The target is a DUF771 domain-containing protein from Lactococcus, possibly a single domain of it, and the binder is a nanobody of 119 residues. Every structure and binding outcome here is computed rather than measured.

Target sequence: MVQNINVNLAIPIPDDMIVIKKTEFEELKQNEIKGQWVGMPDFVKHTGRSDVWLKAHVLNNINLRDRLDIENGGWVFYPRKGDKWLFKLSGLKDFVENEFSNYVGGSK

Starting nanobody: QVQLQESGGGLVQAGGSLRLSCAASGITGLIDLLAWYRQTPGKQRERIAIITSNGYTQYVDSVKGRFTISRDDAKNTMYLQMNSLIPEDTAVYYCNLYEDGGSGYRQFWGRGTQVTVSS

Co-folded model of the target and the binder:
């Protein structure tokens, strides 16, 4: 016969910490970076790849370009003559965290 | 729900100035990217200026130094200050707004305002 012991504990929260819902934390995190735009140097920084590599393997990749374009709901503002590259930071971070490894081209 | 209303267009002599306004209503999210486009009859709509929520601006060469885009987030309004106007600036000017509403990234357009520059 399995016996259960029910325990009622009060765990104090340290002065330098708070308890919030995970969903509230994710919302605060998203609101912090919402509306931020960054340039190519930040894309290079987040990926560790050169601007030339990023253009060839990600930004101008025929399988990605349409989806990445801000005009189609993406996060890349594709520059016209004289423009600089602009990236919506929230989309850039999501791509680097969840998709980028797929495009490093057999890094293994 | 989001509605854009342009104003400030009209007829102006070459060398003159106009200030266009684009007022947004029905905004429930962040106004993330704002842009001005223009279109002449028989040609494709051309993006001429952008401003991001964190203040980056870009301009096409044909207006650089003469046009200034700005935004007033307290009023949900974007402006285009147009100086040293030339007849080639004659076009319908459209405002374009990208809203980040948390549930999606949505694009909106105004109906346009006519700018005519007489020689």
């Amino acid at each position: 016969m399995v016996q259960n012991i029910n325990v009622n504990l009060a765990i104090p929260i340290p002065d330098d910490m708070i308890v919030i819902k995970k969903t509230e934390f994710e919302e605060l995190k998203q609101n912090e970076i919402k509306g931020q735009w960054v340039g190519m140097p930040d894309f290079v920084k987040h990926t560790g790849r050169s601007d030339v590599w990023l253009k060839a393997h990600v930004l101008n990749n025929i399988n990605l370009r349409d989806r990445l374009d801000i005009e189609n709901g993406g996060w890349v503002f594709y520059p016209r003559k004289g423009d600089k590259w602009l990236f919506k930071l929230s989309g850039l971070k999501d791509f680097v965290e969840n998709e980028f490894s797929n495009y490093v081209g057999g890094s293994k | 729900q989001v509605q854009l209303q342009e104003s400030g267009g009209g007829l102006v002599q070459a060398g003159g100035s106009l200030r266009l306004s684009c007022a947004a209503s029905g905004i429930t999210g962040l106004i993330d990217l704002l842009a001005w486009y223009r279109q002449t009859p028989g040609k494709q709509r051309e993006r001429i200026a952008i401003i991001t929520s964190n203040g980056y601006t870009q301009y096409v060469d044909s207006v650089k130094g003469r046009f200034t885009i700005s935004r007033d987030d307290a009023k949900n309004t974007m402006y285009l200050q147009m100086n040293s106007l030339i007849p080639e600036d004659t076009a319908v000017y459209y405002c374009n707004l990208y809203e980040d509403g948390g549930s999606g990234y949505r694009q909106f357009w105004g109906r346009g305002t006519q700018v005519t520059v007489s020689s």

Residues are numbered sequentially along each chain, not by an antibody scheme. The site is mostly loops, where the target's aromatic Trp37 and Phe77 and aliphatic Ile70 and Leu86 lie among charged residues such as Lys34, Asp83, Lys84 and Lys88. The nanobody meets it with all three binding loops (CDRs) and with framework residue Arg47. Each mutant is built from, and compared with, the incumbent, the best design so far. All mutations are in the binder.

Problem: Might the Thr52Arg mutant be expected to bind the target more poorly?

Solution: Yes, poorer binding is expected. Thr52, in CDR2, rests against the target's Trp37. With arginine there, the binder cannot be placed reliably, so its new contacts are unknown. A long, charged side chain may be hard to accommodate beside that ring.

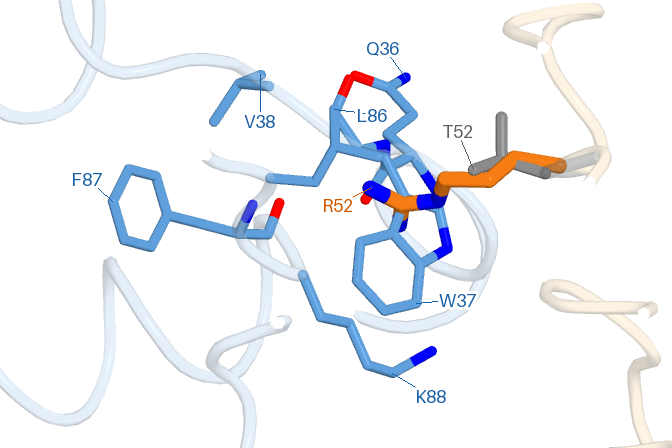
Thr52Arg is laid onto the earlier design's pose near target Trp37, Leu86 and Lys88, with the old side chain gray, the new one orange and target residues blue. Each close-up shows one of several predicted models, with close polar atoms joined by dashes; the text follows the consensus of the predictions, so the two can differ.

Problem: What's the predicted binding verdict on Thr52Gly?

Solution: Unfavorable: weaker binding is predicted, and the pose is again uncertain. Glycine removes the side chain that meets target Trp37 and makes the backbone more flexible. Since both growing and shrinking this residue fare badly, a fairly specific fit seems to be needed.

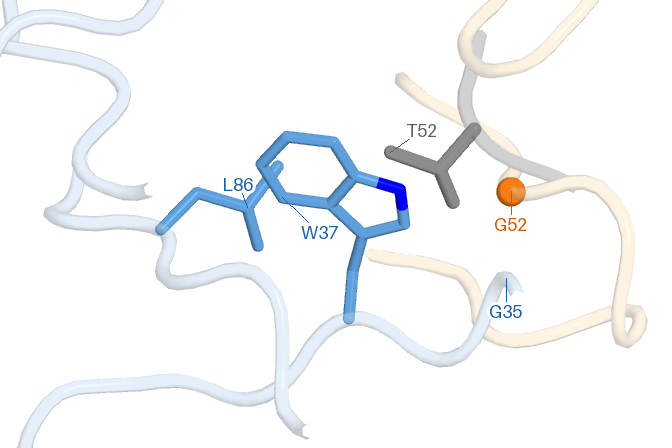
Thr52Gly is shown with target Gly35, Trp37 and Leu86.

Problem: Good or bad for predicted binding: Asp32Leu, Thr52Trp and Asp100Thr together?

Solution: Bad, with no dependable model of the complex. Asp32 in CDR1 and Asp100 in CDR3 each form a salt bridge with target Lys88, and Asp32 also hydrogen-bonds to target Trp37. Neither replacement carries a charge, and tryptophan adds considerable bulk at position 52. Any of these changes could be responsible.

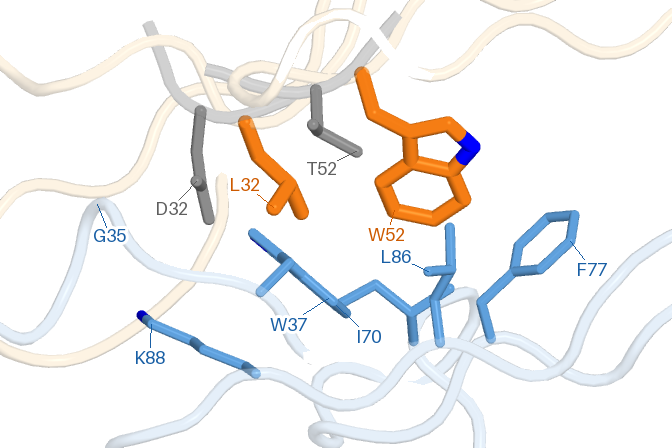
Asp32Leu and Thr52Trp are shown with target Trp37, Phe77 and Lys88.

Problem: Explain what Asn54Asp is expected to do to binding.

Solution: It is predicted to impair binding. Asn54, in CDR2, hydrogen-bonds to the backbone of target Trp37, whereas the mutant has no trustworthy pose. Aspartate is nearly the same shape but is charged and lacks the amide's hydrogen-bond donor, either of which could make it a poor partner for that backbone.

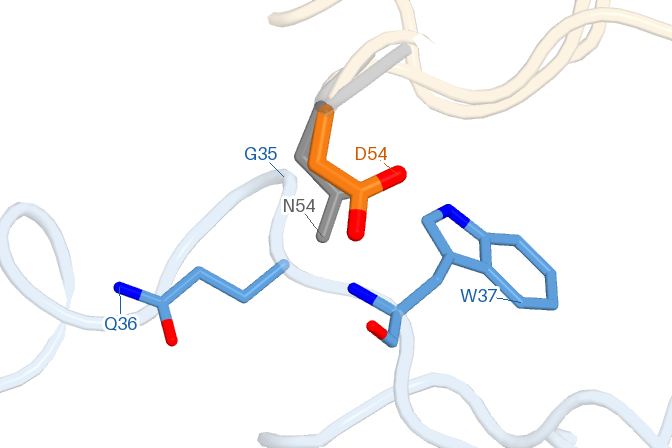
Asn54Asp is laid onto the earlier design's pose beside target Gly35, Gln36 and Trp37.

Problem: Is predicted binding better after Leu30Ile, or not?

Solution: Not better; it is about the same. Both side chains lie against target Lys34 from CDR1. They are equally large and similarly hydrophobic, so this contact apparently tolerates a shift in branching. The starting design remains the incumbent.

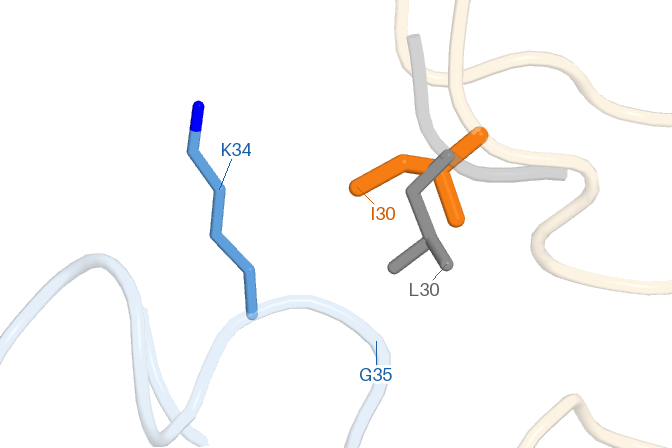
Leu30Ile is shown with target Lys34 and Gly35.

Problem: Might a mutant combining Thr52Val, Ser53Tyr and Gly102Ala be expected to bind more poorly?

Solution: No; predicted binding is similar. Val52 keeps the contact with target Trp37. Its neighbor Tyr53 still touches target Gly35 but lacks serine's hydrogen bond to that backbone. Position 102, in CDR3, has no persistent contact before or after. A neutral total could hide offsetting effects, and the mutations are not kept.

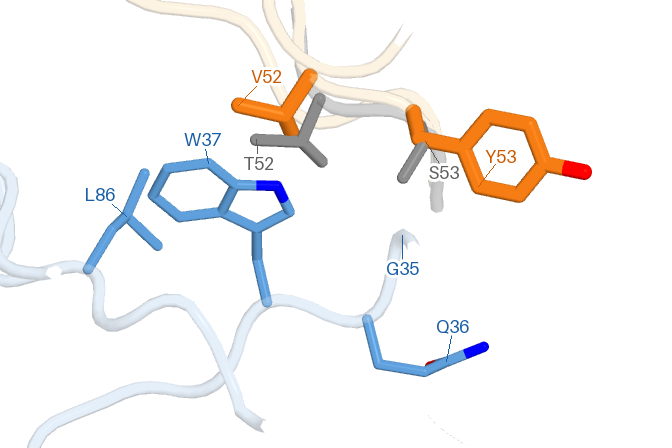
Ser53Tyr and Thr52Val are shown with target Gly35, Gln36 and Trp37.

Problem: What's the predicted binding verdict on Tyr56Arg?

Solution: Indifferent: no real change is predicted, though the mutant's uncertain pose leaves room for doubt. Tyr56, in CDR2, leans on target Leu86. Without a reliable placement for arginine, the contacts cannot explain the result. The incumbent stays.

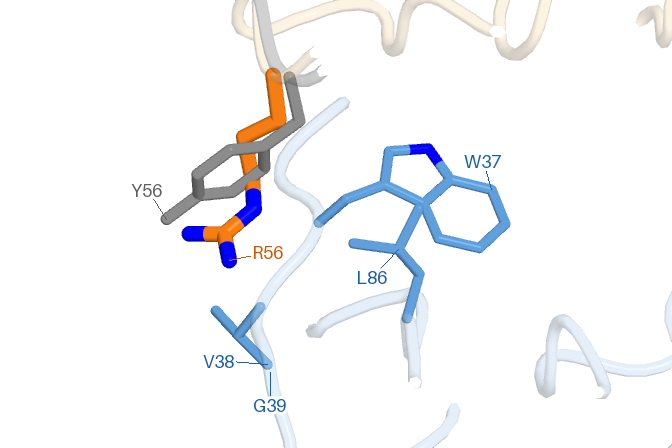
Tyr56Arg is shown with target Trp37, Val38 and Leu86.

Problem: Good or bad for predicted binding: Tyr105Ser?

Solution: Good, by a large margin. Tyr105, in CDR3, lies against target Ile70 and Lys88. Serine keeps the Ile70 contact and gives up the one with Lys88, while its backbone now hydrogen-bonds to that of target Gly73.

Elsewhere, binder Asp32 nestles against target Lys88, binder Arg47 gains a salt bridge with target Glu71, and a hydrogen bond to target Trp37 passes from binder Asp32 to Ser53. Removing the bulky ring probably lets the loop settle closer to the target. This mutant becomes the incumbent.

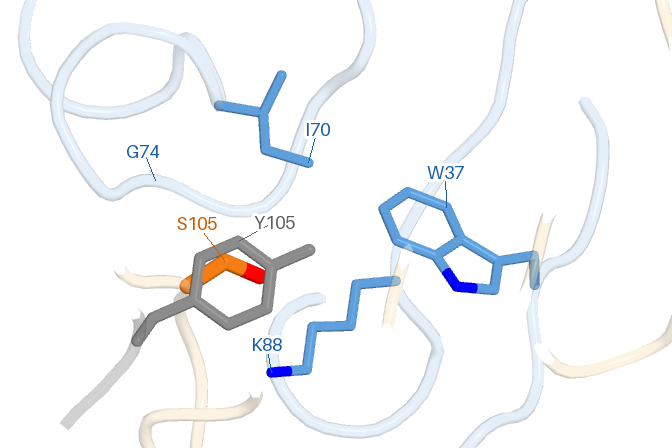
Tyr105Ser is shown with target Ile70, Gly74 and Lys88.

Problem: Explain what Thr52Val alone is expected to do to binding.

Solution: It is predicted to impair binding severely. Valine still touches target Trp37, and binder Gln58 gains contact with target Lys84. However, the binder loses the hydrogen bonds from Ser53 to target Trp37 and from Ser105 to target Gly73, along with Ser103's contact with target Asp94.

Valine matches threonine's shape but lacks its hydroxyl, which may help hold this arrangement together. The earlier neutral mutant containing Val52 has a different parent and other mutations, so its tolerance need not transfer.

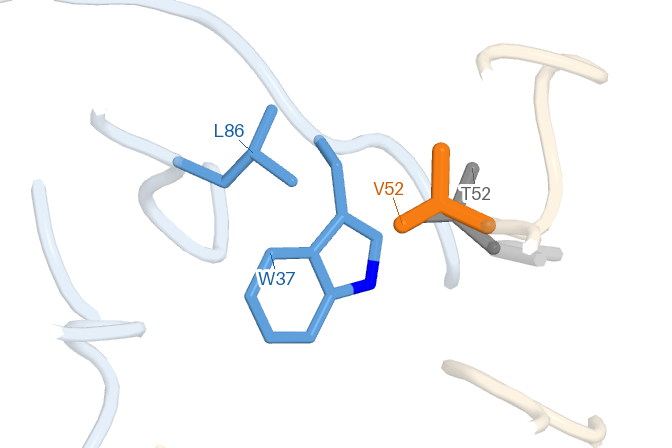
Thr52Val is shown with target Trp37 and Leu86.

Problem: Is predicted binding better after Leu30Ile, Tyr98Phe and Gly101Val, or not?

Solution: Better, yes. Ile30 keeps the contact with target Lys34. In CDR3, Phe98 retains tyrosine's contact with target Ile70 and adds one with target Glu71, while position 101 only grazes target Lys88 before and after. Dropping the hydroxyl may seat the ring better, and valine may stiffen the loop, but neither is tested alone. All three mutations pass into the new incumbent.

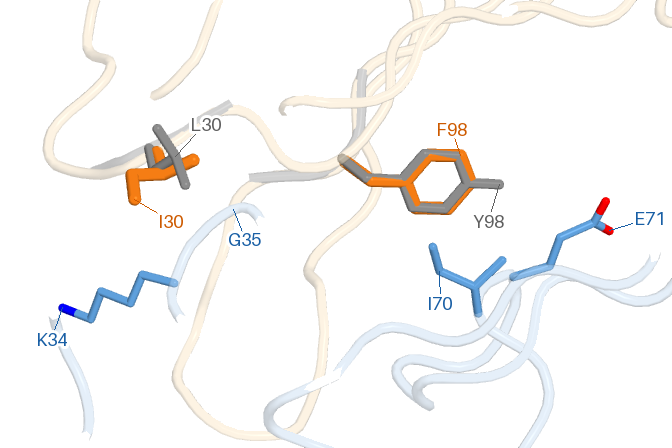
Tyr98Phe and Leu30Ile are shown with target Lys34, Ile70 and Glu71.

Problem: Might the mutant with Ile30Glu, Tyr56Ile and Gln58Arg be expected to bind more poorly?

Solution: Yes, much poorer binding is expected. Glu30 loses steady contact with target Lys34 despite their opposite charges. Ile56 reaches target Trp37 as well as Leu86. In CDR2, Arg58 moves onto target Leu86, abandoning glutamine's contacts with target Asp83 and Lys84, including a hydrogen bond to the Lys84 backbone.

Binder Asp32 regains a hydrogen bond to target Trp37, but Ser53 loses its own, and Arg47 loses its salt bridge with target Asp83. This mutant alone cannot apportion the blame.

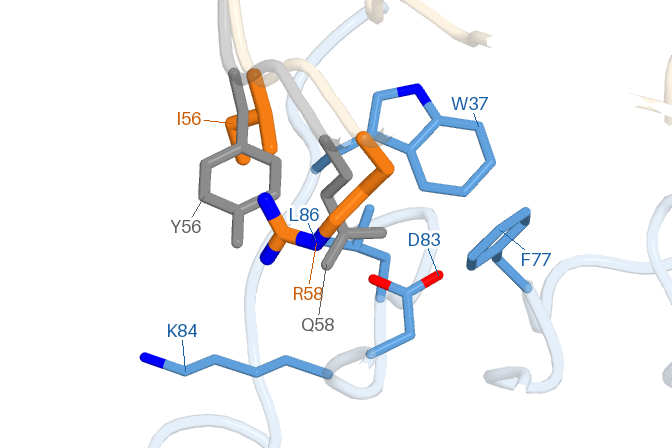
Gln58Arg and Tyr56Ile are shown with target Trp37, Asp83, Lys84 and Leu86.

Problem: What's the predicted binding verdict on Ile30Leu, Phe98Gly and Ser103Pro together?

Solution: Unfavorable: weaker binding is predicted. Leu30 still meets target Lys34, and Pro103 in CDR3 still meets target Asp94, but Gly98 gives up the ring's contacts with target Ile70 and Glu71. Binder Asp32 and Leu33 also stop pressing against target Trp37, although Gln107 gains a hydrogen bond to the target's Ile70 backbone. The missing ring is a plausible cause, though not an isolated one.

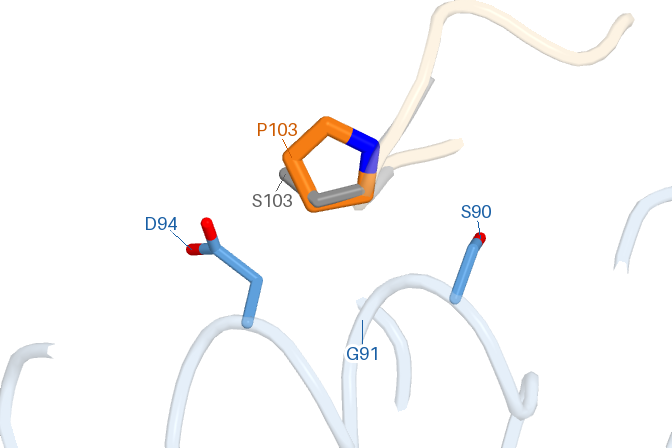
Ser103Pro is shown with target Ser90, Gly91 and Asp94.

Problem: Good or bad for predicted binding: Tyr56Asp, Ser103Asn and Ser105Tyr together?

Solution: Very bad, and no reliable pose emerges. In the incumbent, Tyr56 touches target Leu86, Ser103 touches target Asp94, and Ser105 forms backbone hydrogen bonds with target Gly73 and Gly74. Restoring Tyr105 reverses an earlier large gain, making it a natural suspect, but a charge beside hydrophobic Leu86 or the larger Asn103 could contribute.

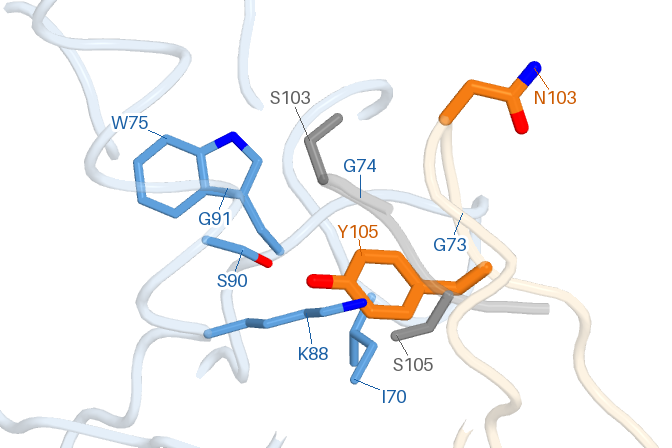
Ser105Tyr and Ser103Asn are laid onto the earlier design's pose near target Ile70, Gly73, Gly74 and Ser90.

Problem: Explain what Ser103Pro alone is expected to do to binding.

Solution: It leaves predicted binding essentially unchanged and is not kept. Proline touches target Asp94 as serine does, so the hydroxyl seems dispensable. This strengthens the case against Phe98Gly in the earlier mutant, whose remaining mutation, Ile30Leu, reverses a swap that is neutral in the starting design.

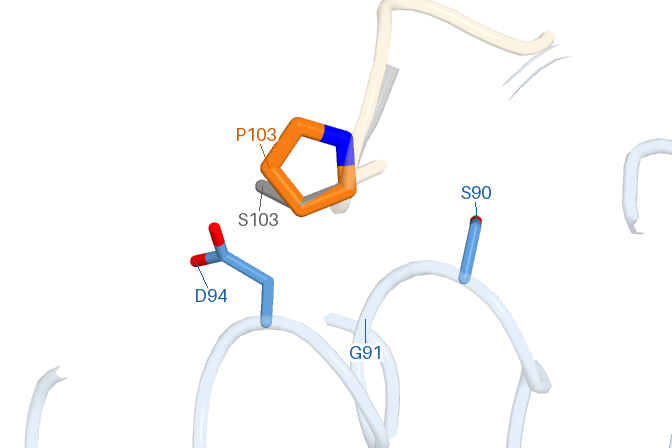
Ser103Pro is shown with target Ser90, Gly91 and Asp94.

Problem: Is predicted binding better after Thr52Ile, Tyr56Arg and Ser103Pro, or not?

Solution: No, it is worse. Ile52 touches target Leu86 as well as Trp37, but Arg56 leaves Leu86 and sits near the like-charged target Lys84. Pro103 only brushes target Asp94 and nearby residues. Binder Ser53 loses its hydrogen bond to target Trp37, and Asn54 loses those to the target's Gly35 and Trp37 backbone. Since Pro103 alone is neutral, the CDR2 mutations are the likelier cause.

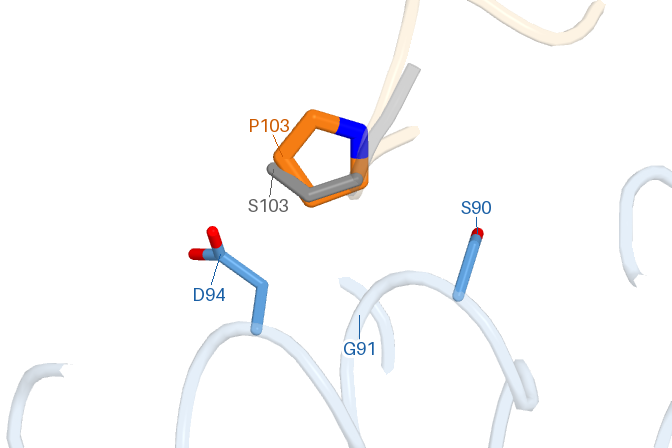
Ser103Pro is shown with target Ser90, Gly91 and Asp94.

Problem: Might the Tyr56Ile mutant be expected to bind the target more poorly?

Solution: No; it is predicted to bind better, and it becomes the incumbent. Tyrosine touches target Leu86, whereas isoleucine touches both Leu86 and Trp37. A compact, branched hydrophobic side chain appears to fit well between them. The earlier large loss with Ile56 therefore probably comes from Ile30Glu, Gln58Arg or the combination.

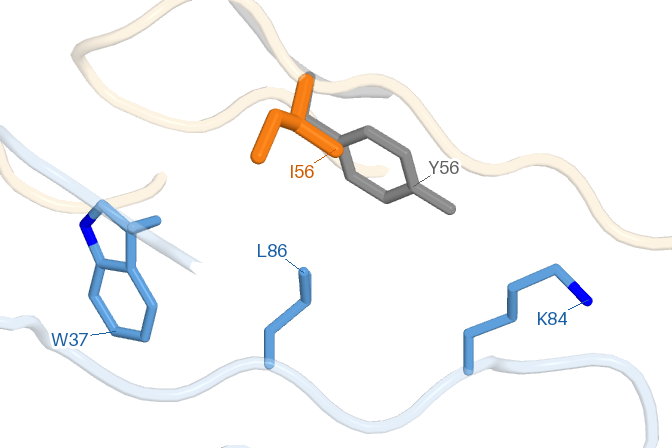
Tyr56Ile is shown with target Trp37, Lys84 and Leu86.

Problem: What's the predicted binding verdict on Ile50Tyr?

Solution: Unfavorable: much weaker binding is predicted. Ile50, in CDR2, rests on target Phe77, and tyrosine adds contact with target Leu86. Binder Ser105 gains a hydrogen bond to target Lys88, but Gly102 loses its backbone hydrogen bonds to target Lys88 and Ser90, and Ser53 loses its bond to target Trp37. The larger ring may push the binder out of register.

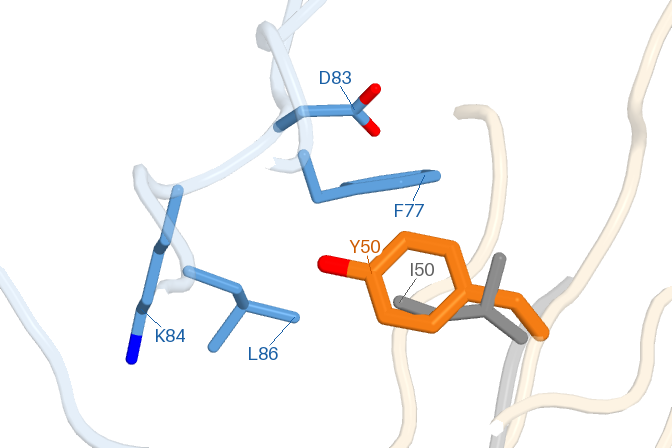
Ile50Tyr is shown with target Phe77, Lys84 and Leu86.

The best design overall carries Leu30Ile, Tyr56Ile, Tyr98Phe, Gly101Val and Tyr105Ser. It is predicted to bind far better than the start, and its interface is modelled with confidence.

Final nanobody: QVQLQESGGGLVQAGGSLRLSCAASGITGIIDLLAWYRQTPGKQRERIAIITSNGITQYVDSVKGRFTISRDDAKNTMYLQMNSLIPEDTAVYYCNLFEDVGSGSRQFWGRGTQVTVSS

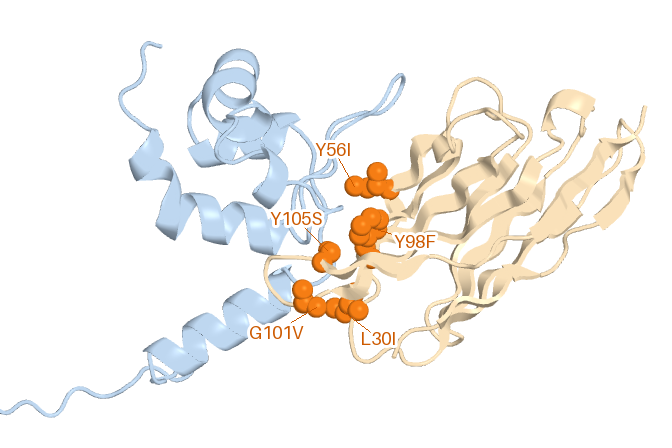
The final complex shows the target in pale blue, the binder in pale orange and the side chains that differ from the start as orange spheres.

For this target, the predictions favor moderately sized hydrophobic side chains against its Trp37, Phe77 and Leu86, supplied by binder Leu33, Ile50 and Ile56. Beside them, they favor threonine at 52 and neutral polar residues, with Ser53 and Asn54 hydrogen-bonding around target Gly35 and Trp37, and Gln58 to the target's Lys84 backbone. Leucine or isoleucine serves at position 30.

In CDR3, they favor a small serine at 105, whose backbone pairs with target Gly73 and Gly74, and probably an aromatic ring at 98 against target Ile70. The best design also keeps salt bridges from Asp32 and Asp100 to target Lys88 and from Arg47 to target Asp83, though none is tested alone.

The predictions discourage bulky rings at 50 and 105, aspartate at 54, replacing Thr52, and any added contact that costs the surrounding hydrogen bonds.